# Substitutions in an antibody Fv against a DUF2795 domain-containing protein

The target is a DUF2795 domain-containing protein from Saccharopolyspora.

Target sequence: MSGPPRGELLRLLSGVDYPATKQQIHEKLVAQGAPPACLAALEDLPEGTYVEPDTALQAIPYQSG

Starting Fv, numbered sequentially along each chain: VH: EVQLVQSGAEVKKPGSSVKVSCKASGGSFSSDAYSWVRQAPGQGLEWMGGIIPVLGTTNYAQKFQGRVTITADESTSTAYMELSSLRSEDTAVYYCARKELSTPLLGKQSWGQGTLVTVSS VL: NFMLTQPHSVSESPGKTVTISCTRSSGNIGGQSVYWYQQRPGSAPTTVIYRNSYRPSGVPDRFSGSIDSSSNSASLTISGLKTEDEADYYCQSSDSSRRVRVFGGGTKLTVL

Backbone model:
């Protein structure tokens, strides 16, 4: 039980310039110094282009905190 | 440069267990995903399971559930796969694979050299 | 669970283009990343495409990957075929809900 808090992940996702692909989201989070657990959670984000942070967060299949 | 070096070949008797190691160098060990894949002689690749150390998660293919245990030792940057109750059909080359999760290009992979495990009486 | 179906073998002449298909039996092919591996006889697999269409450094740009939602399949395309491309090729994808990975059955590419 070590998934990141969803509030922290949302904060990081809110720093992304949308619309953004999965790869662009990941690159931005790396550049922001996101914790490793937050970066690992992005593996489960489906491929696609996201238009806002809430939609990206909801697409990651783990329980919100 | 990321390298994965696996332990050497093993010969085992039916009913015993084998534990194969996969030492990672370069990069950040705990933040990446490690998978175990096997290949029986003349056959295709078969995914056995994997671990993401930073998330504390392990996942196993249903076929191996109950017989396989995948672990990670962060102090030595080494992933392990242990397969119990060995049978002759477990004779295969066992590979580890690393998926990078914390570098700018998400999901880049590298493979170990493989470990032959022979199960014979 | 789901299966990934590949043709058992394909062949083509040097300099030509070949496409290897990977059809997903259930769920959407585009919902989870597809990976492609090359394996020469006696060697460990190497990754030639990750996450549908990305190439690792060292993989020639004549290798490309694509997704076709209408046929629920992924494709590996190799243009300008060289004899060194003769190998077995595997696709892989995952089950989104269980984080379980599945390999296709593999395709033997012969370059004649």
């Amino acid at each position: 039980m070590s998934g990141p808090p969803r509030g922290e992940l949302l904060r990081l996702l809110s720093g992304v310039d949308y619309p953004a692909t999965k790869q662009q989201i990941h690159e931005k989070l790396v550049a922001q110094g996101a914790p490793p657990a937050c970066l690992a959670a992005l593996e489960d984000l489906p491929e696609g282009t996201y238009v806002e942070p809430d939609t990206a967060l909801q697409a990651i299949p783990y329980q919100s905190g | 440069e990321v390298q994965l070096v696996q332990s050497g070949a093993e010969v085992k008797k039916p009913g015993s267990s084998v534990k194969v190691s996969c030492k990672a160098s370069g990069g950040s060990f705990s933040s990446d995903a490690y998978s175990w894949v096997r290949q029986a002689p003349g056959q295709g690749l078969e995914w056995m399971g994997g671990i993401i150390p930073v998330l504390g998660t392990t996942n196993y293919a249903q076929k191996f559930q109950g017989r396989v245990t995948i672990t990670a030792d962060e102090s030595t940057s080494t992933a392990y796969m242990e397969l119990s109750s060995l049978r002759s059909e477990d004779t295969a080359v066992y590979y580890c694979a690393r998926k990078e999760l914390s570098t700018p290009l998400l999901g880049k992979q590298s493979w170990g050299q493989g470990t032959l495990v022979t199960v014979s009486s | 669970n789901f299966m990934l179906t590949q043709p058992h073998s394909v062949s083509e002449s040097p300099g030509k283009t070949v496409t290897i298909s990977c059809t997903r039996s259930s769920g959407n092919i585009g919902g989870q990343s597809v990976y492609w591996y090359q394996q020469r006889p006696g060697s460990a697999p190497t990754t030639v495409i990750y996450r549908n269409s990305y190439r690792p450094s060292g993989v020639p740009d004549r290798f490309s990957g694509s997704i076709d939602s209408s046929s629920n399949s992924a494709s590996l395309t190799i243009s300008g075929l060289k004899t060194e491309d003769e190998a077995d090729y595997y696709c892989q994808s995952s089950d989104s809900s269980r984080r379980v990975r599945v390999f296709g059955g593999g395709t033997k590419l012969t370059v004649l």

Every structure here is predicted, and every binding outcome is inferred from those structures rather than measured.

## CDR-L1 and the heavy-chain loops

Step 1 puts tyrosine in place of light Ser33, which makes predicted binding far worse. The serine hydrogen-bonds to target Glu47, whereas the variant has no reliable bound model. An aromatic ring may be too large for this polar CDR-L1 site.

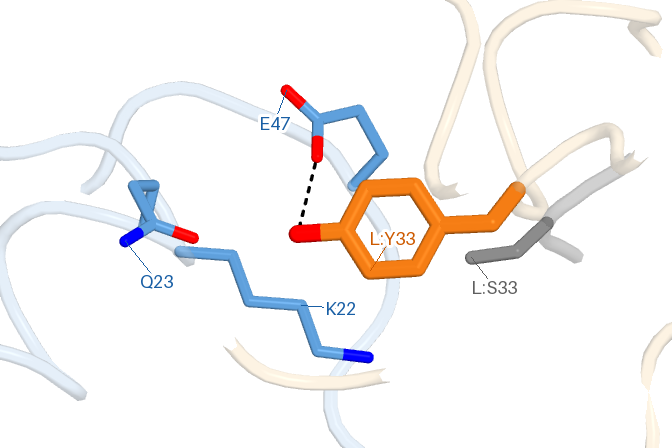
Tyrosine in place of light Ser33, with the old side chain gray, the new one orange, and target Lys22, Gln23 and Glu47 blue. Only one of the repeated predictions is pictured each time, with dashes for its possible hydrogen bonds; only those that persist from model to model count as bonds in the text.

In step 2, with isoleucine in place of heavy Leu101, modelled binding suffers. The CDR-H3 leucine rests against target Ala40 and Glu43, while isoleucine meets target Leu39 and Ala40. Heavy Leu106 also loses its backbone hydrogen bond to target Gln23, suggesting that branching nearer the backbone shifts the loop.

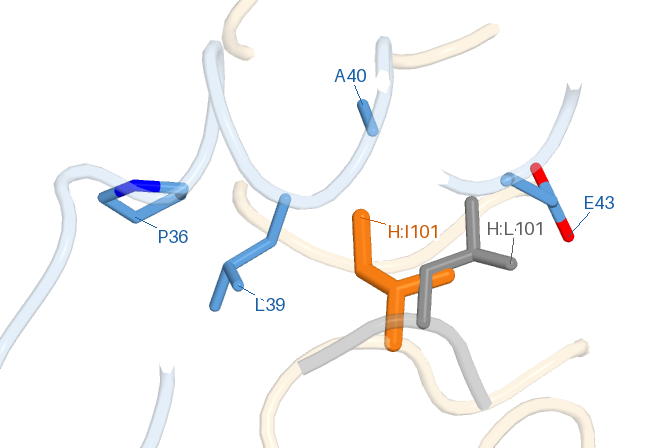
Isoleucine in place of heavy Leu101, beside target Pro36, Leu39, Ala40 and Glu43.

Step 3, with valine in place of heavy Leu55, leucine in place of heavy Pro104 and isoleucine in place of heavy Leu106, looks like a large setback in the prediction. Originally, heavy Leu55 covers target Ala37 and Ala40, heavy Pro104 meets target Val30, and heavy Leu106 lies against target Lys22 and His26. The replacements are all hydrophobic, yet the complex cannot be modelled confidently.

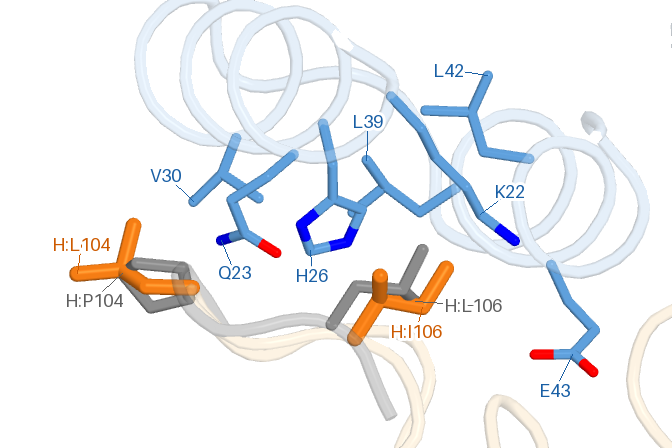
Isoleucine in place of heavy Leu106 and leucine in place of heavy Pro104, near target Lys22, Gln23, His26 and Val30.

Step 4 puts isoleucine in place of heavy Ser31, histidine in place of heavy Thr103 and phenylalanine in place of light Tyr54, and the computed interaction suffers greatly. The original residues respectively graze target Pro36, form a backbone hydrogen bond to target His26 and lean on target Gln23. The variant's placement is uncertain, so contacts cannot identify the cause.

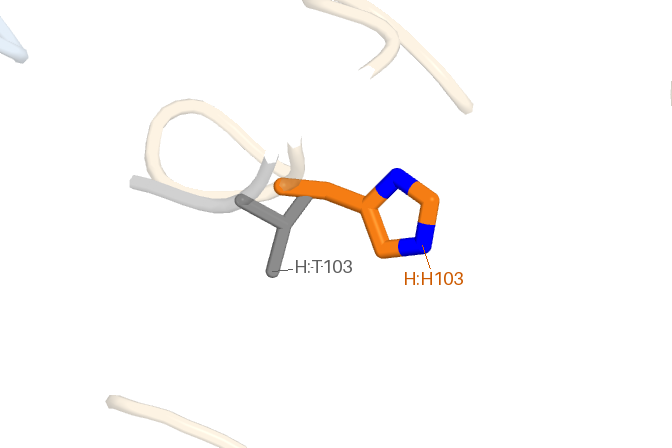
Histidine in place of heavy Thr103, with no target residue near enough to draw.

The step 5 variant, with valine in place of heavy Leu101, is predicted to bind far less tightly than the best design so far, still the starting Fv. No dependable model shows what replaces leucine's packing against target Ala40 and Glu43. Valine and isoleucine both branch at the beta carbon, a shape this position appears to tolerate poorly.

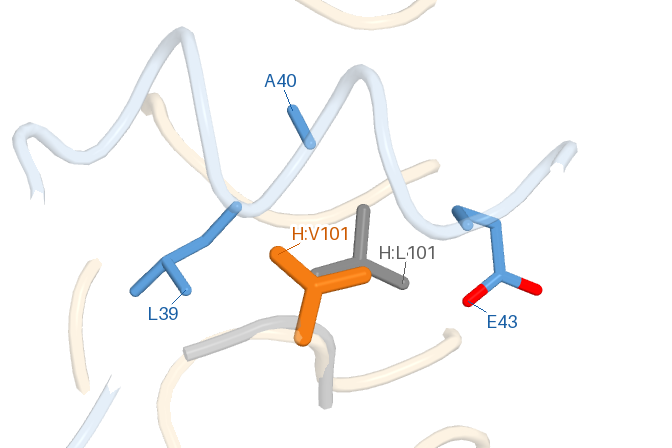
Valine in place of heavy Leu101, beside target Leu39, Ala40 and Glu43.

With tyrosine in place of heavy Leu101 and threonine in place of both heavy Ser102 and Pro104, the step 6 binder is expected to grip far worse. These substitutions alter the leucine on target Ala40, a serine skimming target Leu39 and the proline on target Val30. Crowding is plausible, but the new contacts are unresolved.

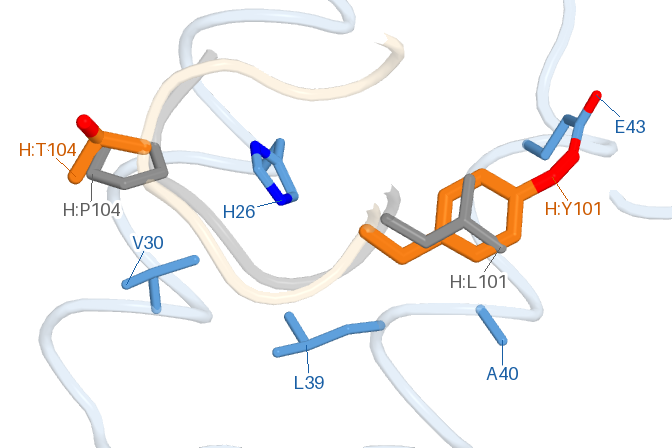
Tyrosine in place of heavy Leu101 and threonine in place of heavy Pro104, near target His26, Val30, Ala40 and Glu43.

Step 7 puts isoleucine in place of heavy Leu55, leucine in place of heavy Gly56 and serine in place of heavy Leu106, making predicted binding far worse. Both original leucines pack against target helices, while the glycine has no lasting contact. Serine may offer too little surface to target Lys22 and His26, though the uncertain model cannot separate the three effects.

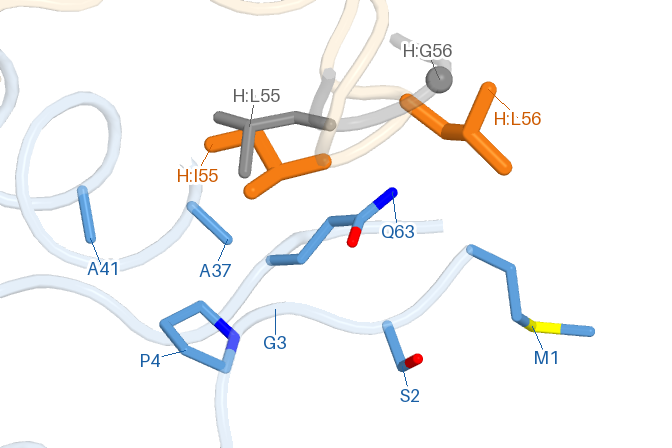
Isoleucine in place of heavy Leu55 and leucine in place of heavy Gly56, near target Met1 to Pro4, Ala37 and Ala41.

## Light-chain polar contacts and CDR-H3

In step 8, with tyrosine in place of heavy Pro104, arginine in place of light Gly30 and tryptophan in place of light Arg99, modelled binding suffers. The proline meets target Val30, the glycine brushes target Glu47, and light Arg99 forms a salt bridge with target Asp44. Tryptophan cannot supply that charge, and no trustworthy arrangement emerges for the variant.

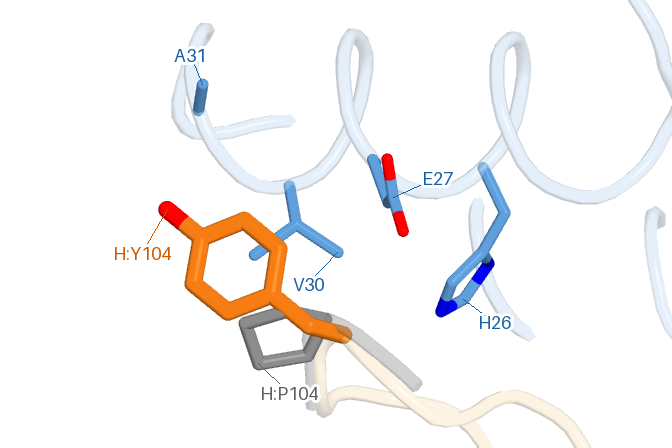
Tyrosine in place of heavy Pro104, beside target His26, Glu27, Val30 and Ala31.

Step 9, with phenylalanine in place of heavy Leu101, aspartate in place of heavy Ser102 and tyrosine in place of light Arg99, looks like a large predicted loss. It replaces the leucine against target Glu43, removes the charged partner of target Asp44 and adds an acid. Repulsion from this acidic patch may contribute, although the bound geometry is uncertain.

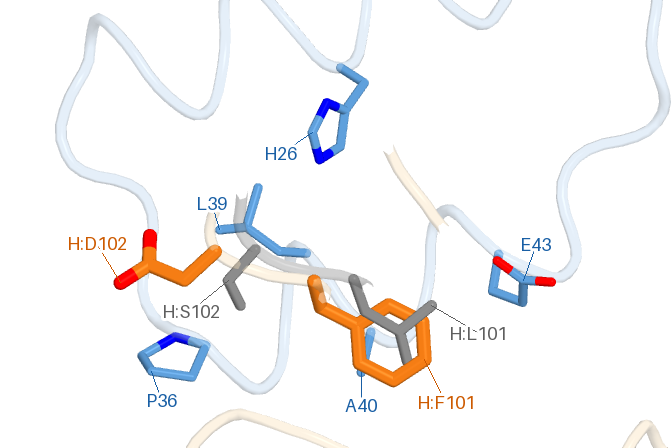
Phenylalanine in place of heavy Leu101 and aspartate in place of heavy Ser102, near target His26, Leu39, Ala40 and Glu43.

The step 10 variant, with lysine in place of light Arg51, is predicted to bind less tightly than the best design so far. Arginine hydrogen-bonds to target Gln23 and pairs with target Glu47, despite the nearby positive charge of target Lys22. Lysine keeps the charge but yields no reliable complex, suggesting that arginine's reach and multiple hydrogen-bond donors matter.

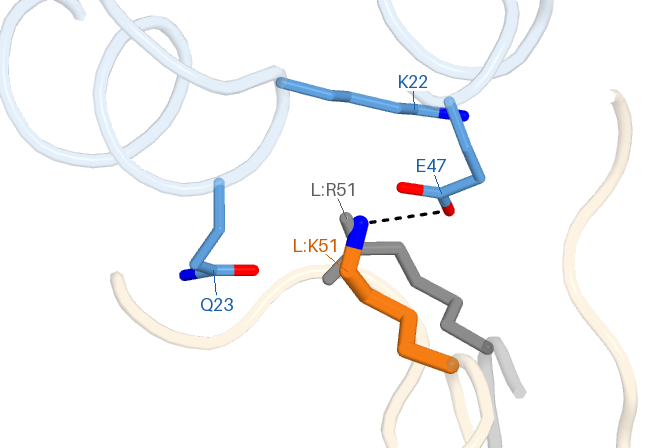
Lysine in place of light Arg51, beside target Lys22, Gln23 and Glu47.

With tyrosine in place of heavy Pro104, tryptophan in place of heavy Leu106 and histidine in place of light Ser33, the step 11 binder is expected to grip far worse. Larger rings replace residues contacting target Val30, His26 and Glu47, respectively, and their new contacts cannot be assigned. As in step 1, a ring may fit poorly at light position 33.

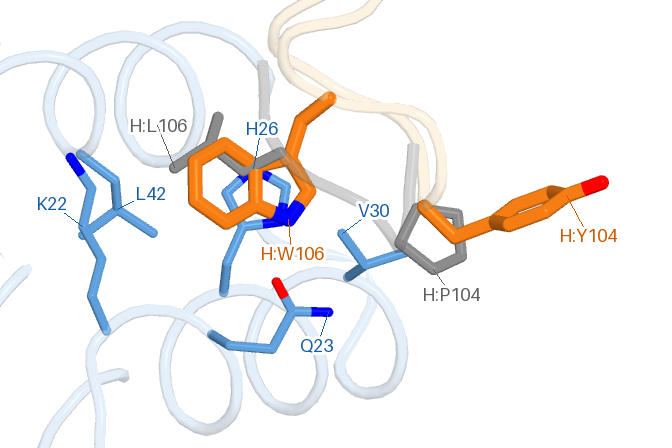
Tryptophan in place of heavy Leu106 and tyrosine in place of heavy Pro104, near target Lys22, Gln23, His26 and Val30.

Step 12 puts serine in place of heavy Pro104, asparagine in place of heavy Leu105 and phenylalanine in place of heavy Leu106, making predicted binding better. Phenylalanine keeps leucine's packing against target Lys22 and His26 and extends it to target Leu42 and Glu43. The serine only grazes target Gln23, and the asparagine gives up faint contacts with target Gln23 and Glu27. The backbone hydrogen bonds to target Gln23 disappear, while the one to target His26 passes from heavy Thr103 to heavy Leu101.

The flat ring may fill the space between the target helices better, though its effect is not isolated. All three substitutions carry forward.

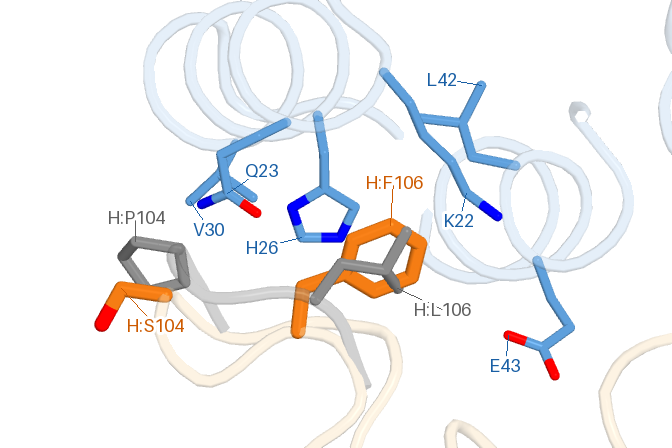
Phenylalanine in place of heavy Leu106 and serine in place of heavy Pro104, near target Lys22, Gln23, His26, Leu42 and Glu43.

## CDR-H2 and the surrounding loops

In step 13, with arginine in place of heavy Ile52, modelled binding improves. Isoleucine scarcely reaches target Ala40, whereas arginine forms salt bridges with target Glu43 and Asp44. A long, positive side chain evidently suits these adjacent acids, and the substitution is kept.

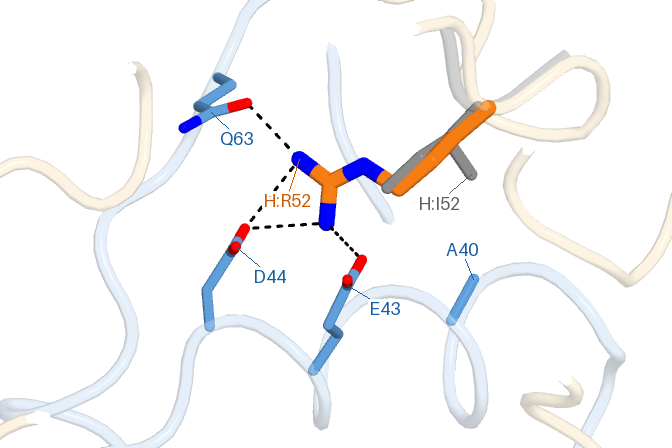
Arginine in place of heavy Ile52, beside target Ala40, Glu43, Asp44 and Gln63.

Step 14, with asparagine in place of heavy Ser31, aspartate in place of heavy Gln109 and threonine in place of light Ser96, looks like an improvement in the prediction. Asparagine settles against target Pro36, which serine only brushed. Heavy position 109 still lacks a steady contact, while the threonine gains a glancing one with target Pro61. Light Gly31 also acquires a backbone-to-backbone hydrogen bond with target Glu47. The gain cannot be assigned to one substitution, and all three carry forward.

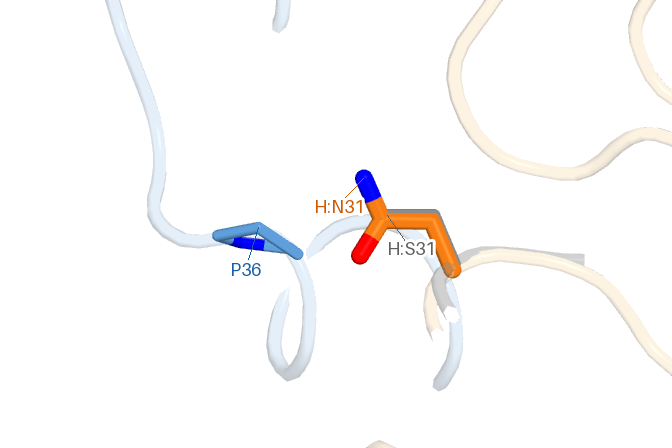
Asparagine in place of heavy Ser31, beside target Pro36.

Step 15 puts asparagine in place of both heavy Thr57 and light Gly31 and threonine in place of heavy Phe106, and the computed interaction suffers greatly. Heavy position 57 remains without steady contact, and light position 31 keeps its bond to target Glu47. Heavy Thr106 meets only target His26, giving up target Lys22, Leu42 and Glu43.

Elsewhere, heavy Lys99 loses its packing against target Glu43, and light Arg98 loses a hydrogen bond to the backbone of target Asp44. New hydrogen bonds from heavy Arg52 and Thr103 apparently do not compensate. Loss of the ring is a likely but unisolated cause, and these substitutions are dropped.

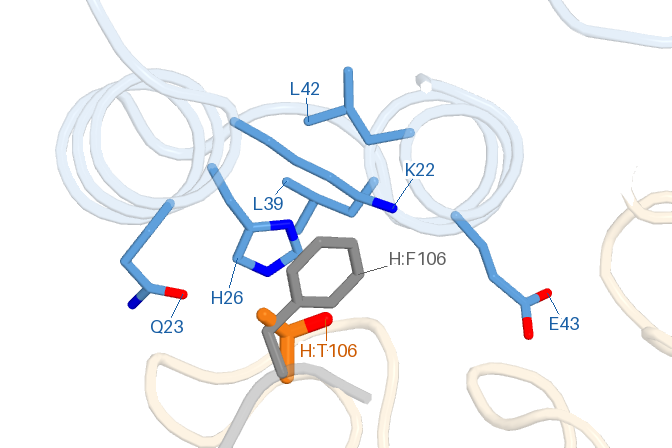
Threonine in place of heavy Phe106, near target Lys22, His26, Leu42 and Glu43.

## The whole interface

The best design overall comes from step 14 and combines the substitutions of steps 12, 13 and 14. It is predicted to bind far better than the starting Fv, with a confidently modelled interface.

Its sequence: VH: EVQLVQSGAEVKKPGSSVKVSCKASGGSFSNDAYSWVRQAPGQGLEWMGGIRPVLGTTNYAQKFQGRVTITADESTSTAYMELSSLRSEDTAVYYCARKELSTSNFGKDSWGQGTLVTVSS VL: NFMLTQPHSVSESPGKTVTISCTRSSGNIGGQSVYWYQQRPGSAPTTVIYRNSYRPSGVPDRFSGSIDSSSNSASLTISGLKTEDEADYYCQSSDTSRRVRVFGGGTKLTVL

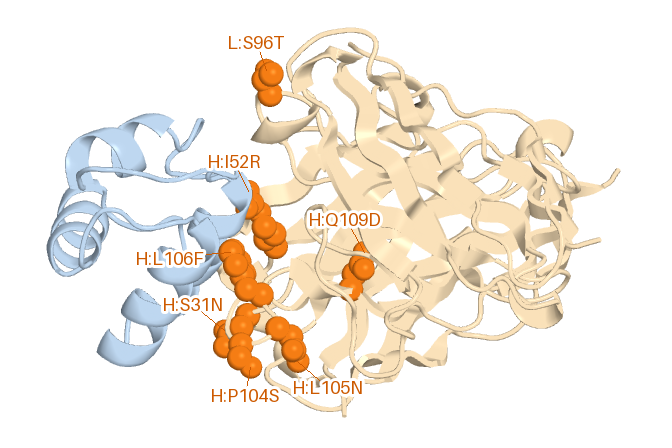
The whole final complex, with the target pale blue, the binder pale orange and side chains that differ from the start as orange spheres.

The predictions favor long, positive side chains facing the target's acids. Heavy Arg52 pairs with target Glu43 and Asp44, heavy Lys99 and light Arg101 with target Glu43, and light Arg51 with target Glu47. Light Arg98 hydrogen-bonds to the target backbone from Glu43 to Leu45, while the small light Gly31 and Ser33 bond to target Glu47.

They also favor closely fitted packing on the target helices. Heavy Asn31, Val54 and Leu55 together cover target Pro36, Ala37 and Ala40. Leucine at heavy position 101 lies against target Ala40 and Glu43, and phenylalanine at heavy position 106, alongside heavy Ser104 and Asn105, spans target Lys22, His26, Leu42 and Glu43.

Single substitutions argue against beta-branched residues at heavy position 101, tyrosine at light position 33 and lysine at light position 51. Less certainly, because the evidence comes from combined substitutions, the predictions also disfavor aromatic rings at heavy position 101, small polar residues at heavy position 106 and aromatic replacements for light Arg99.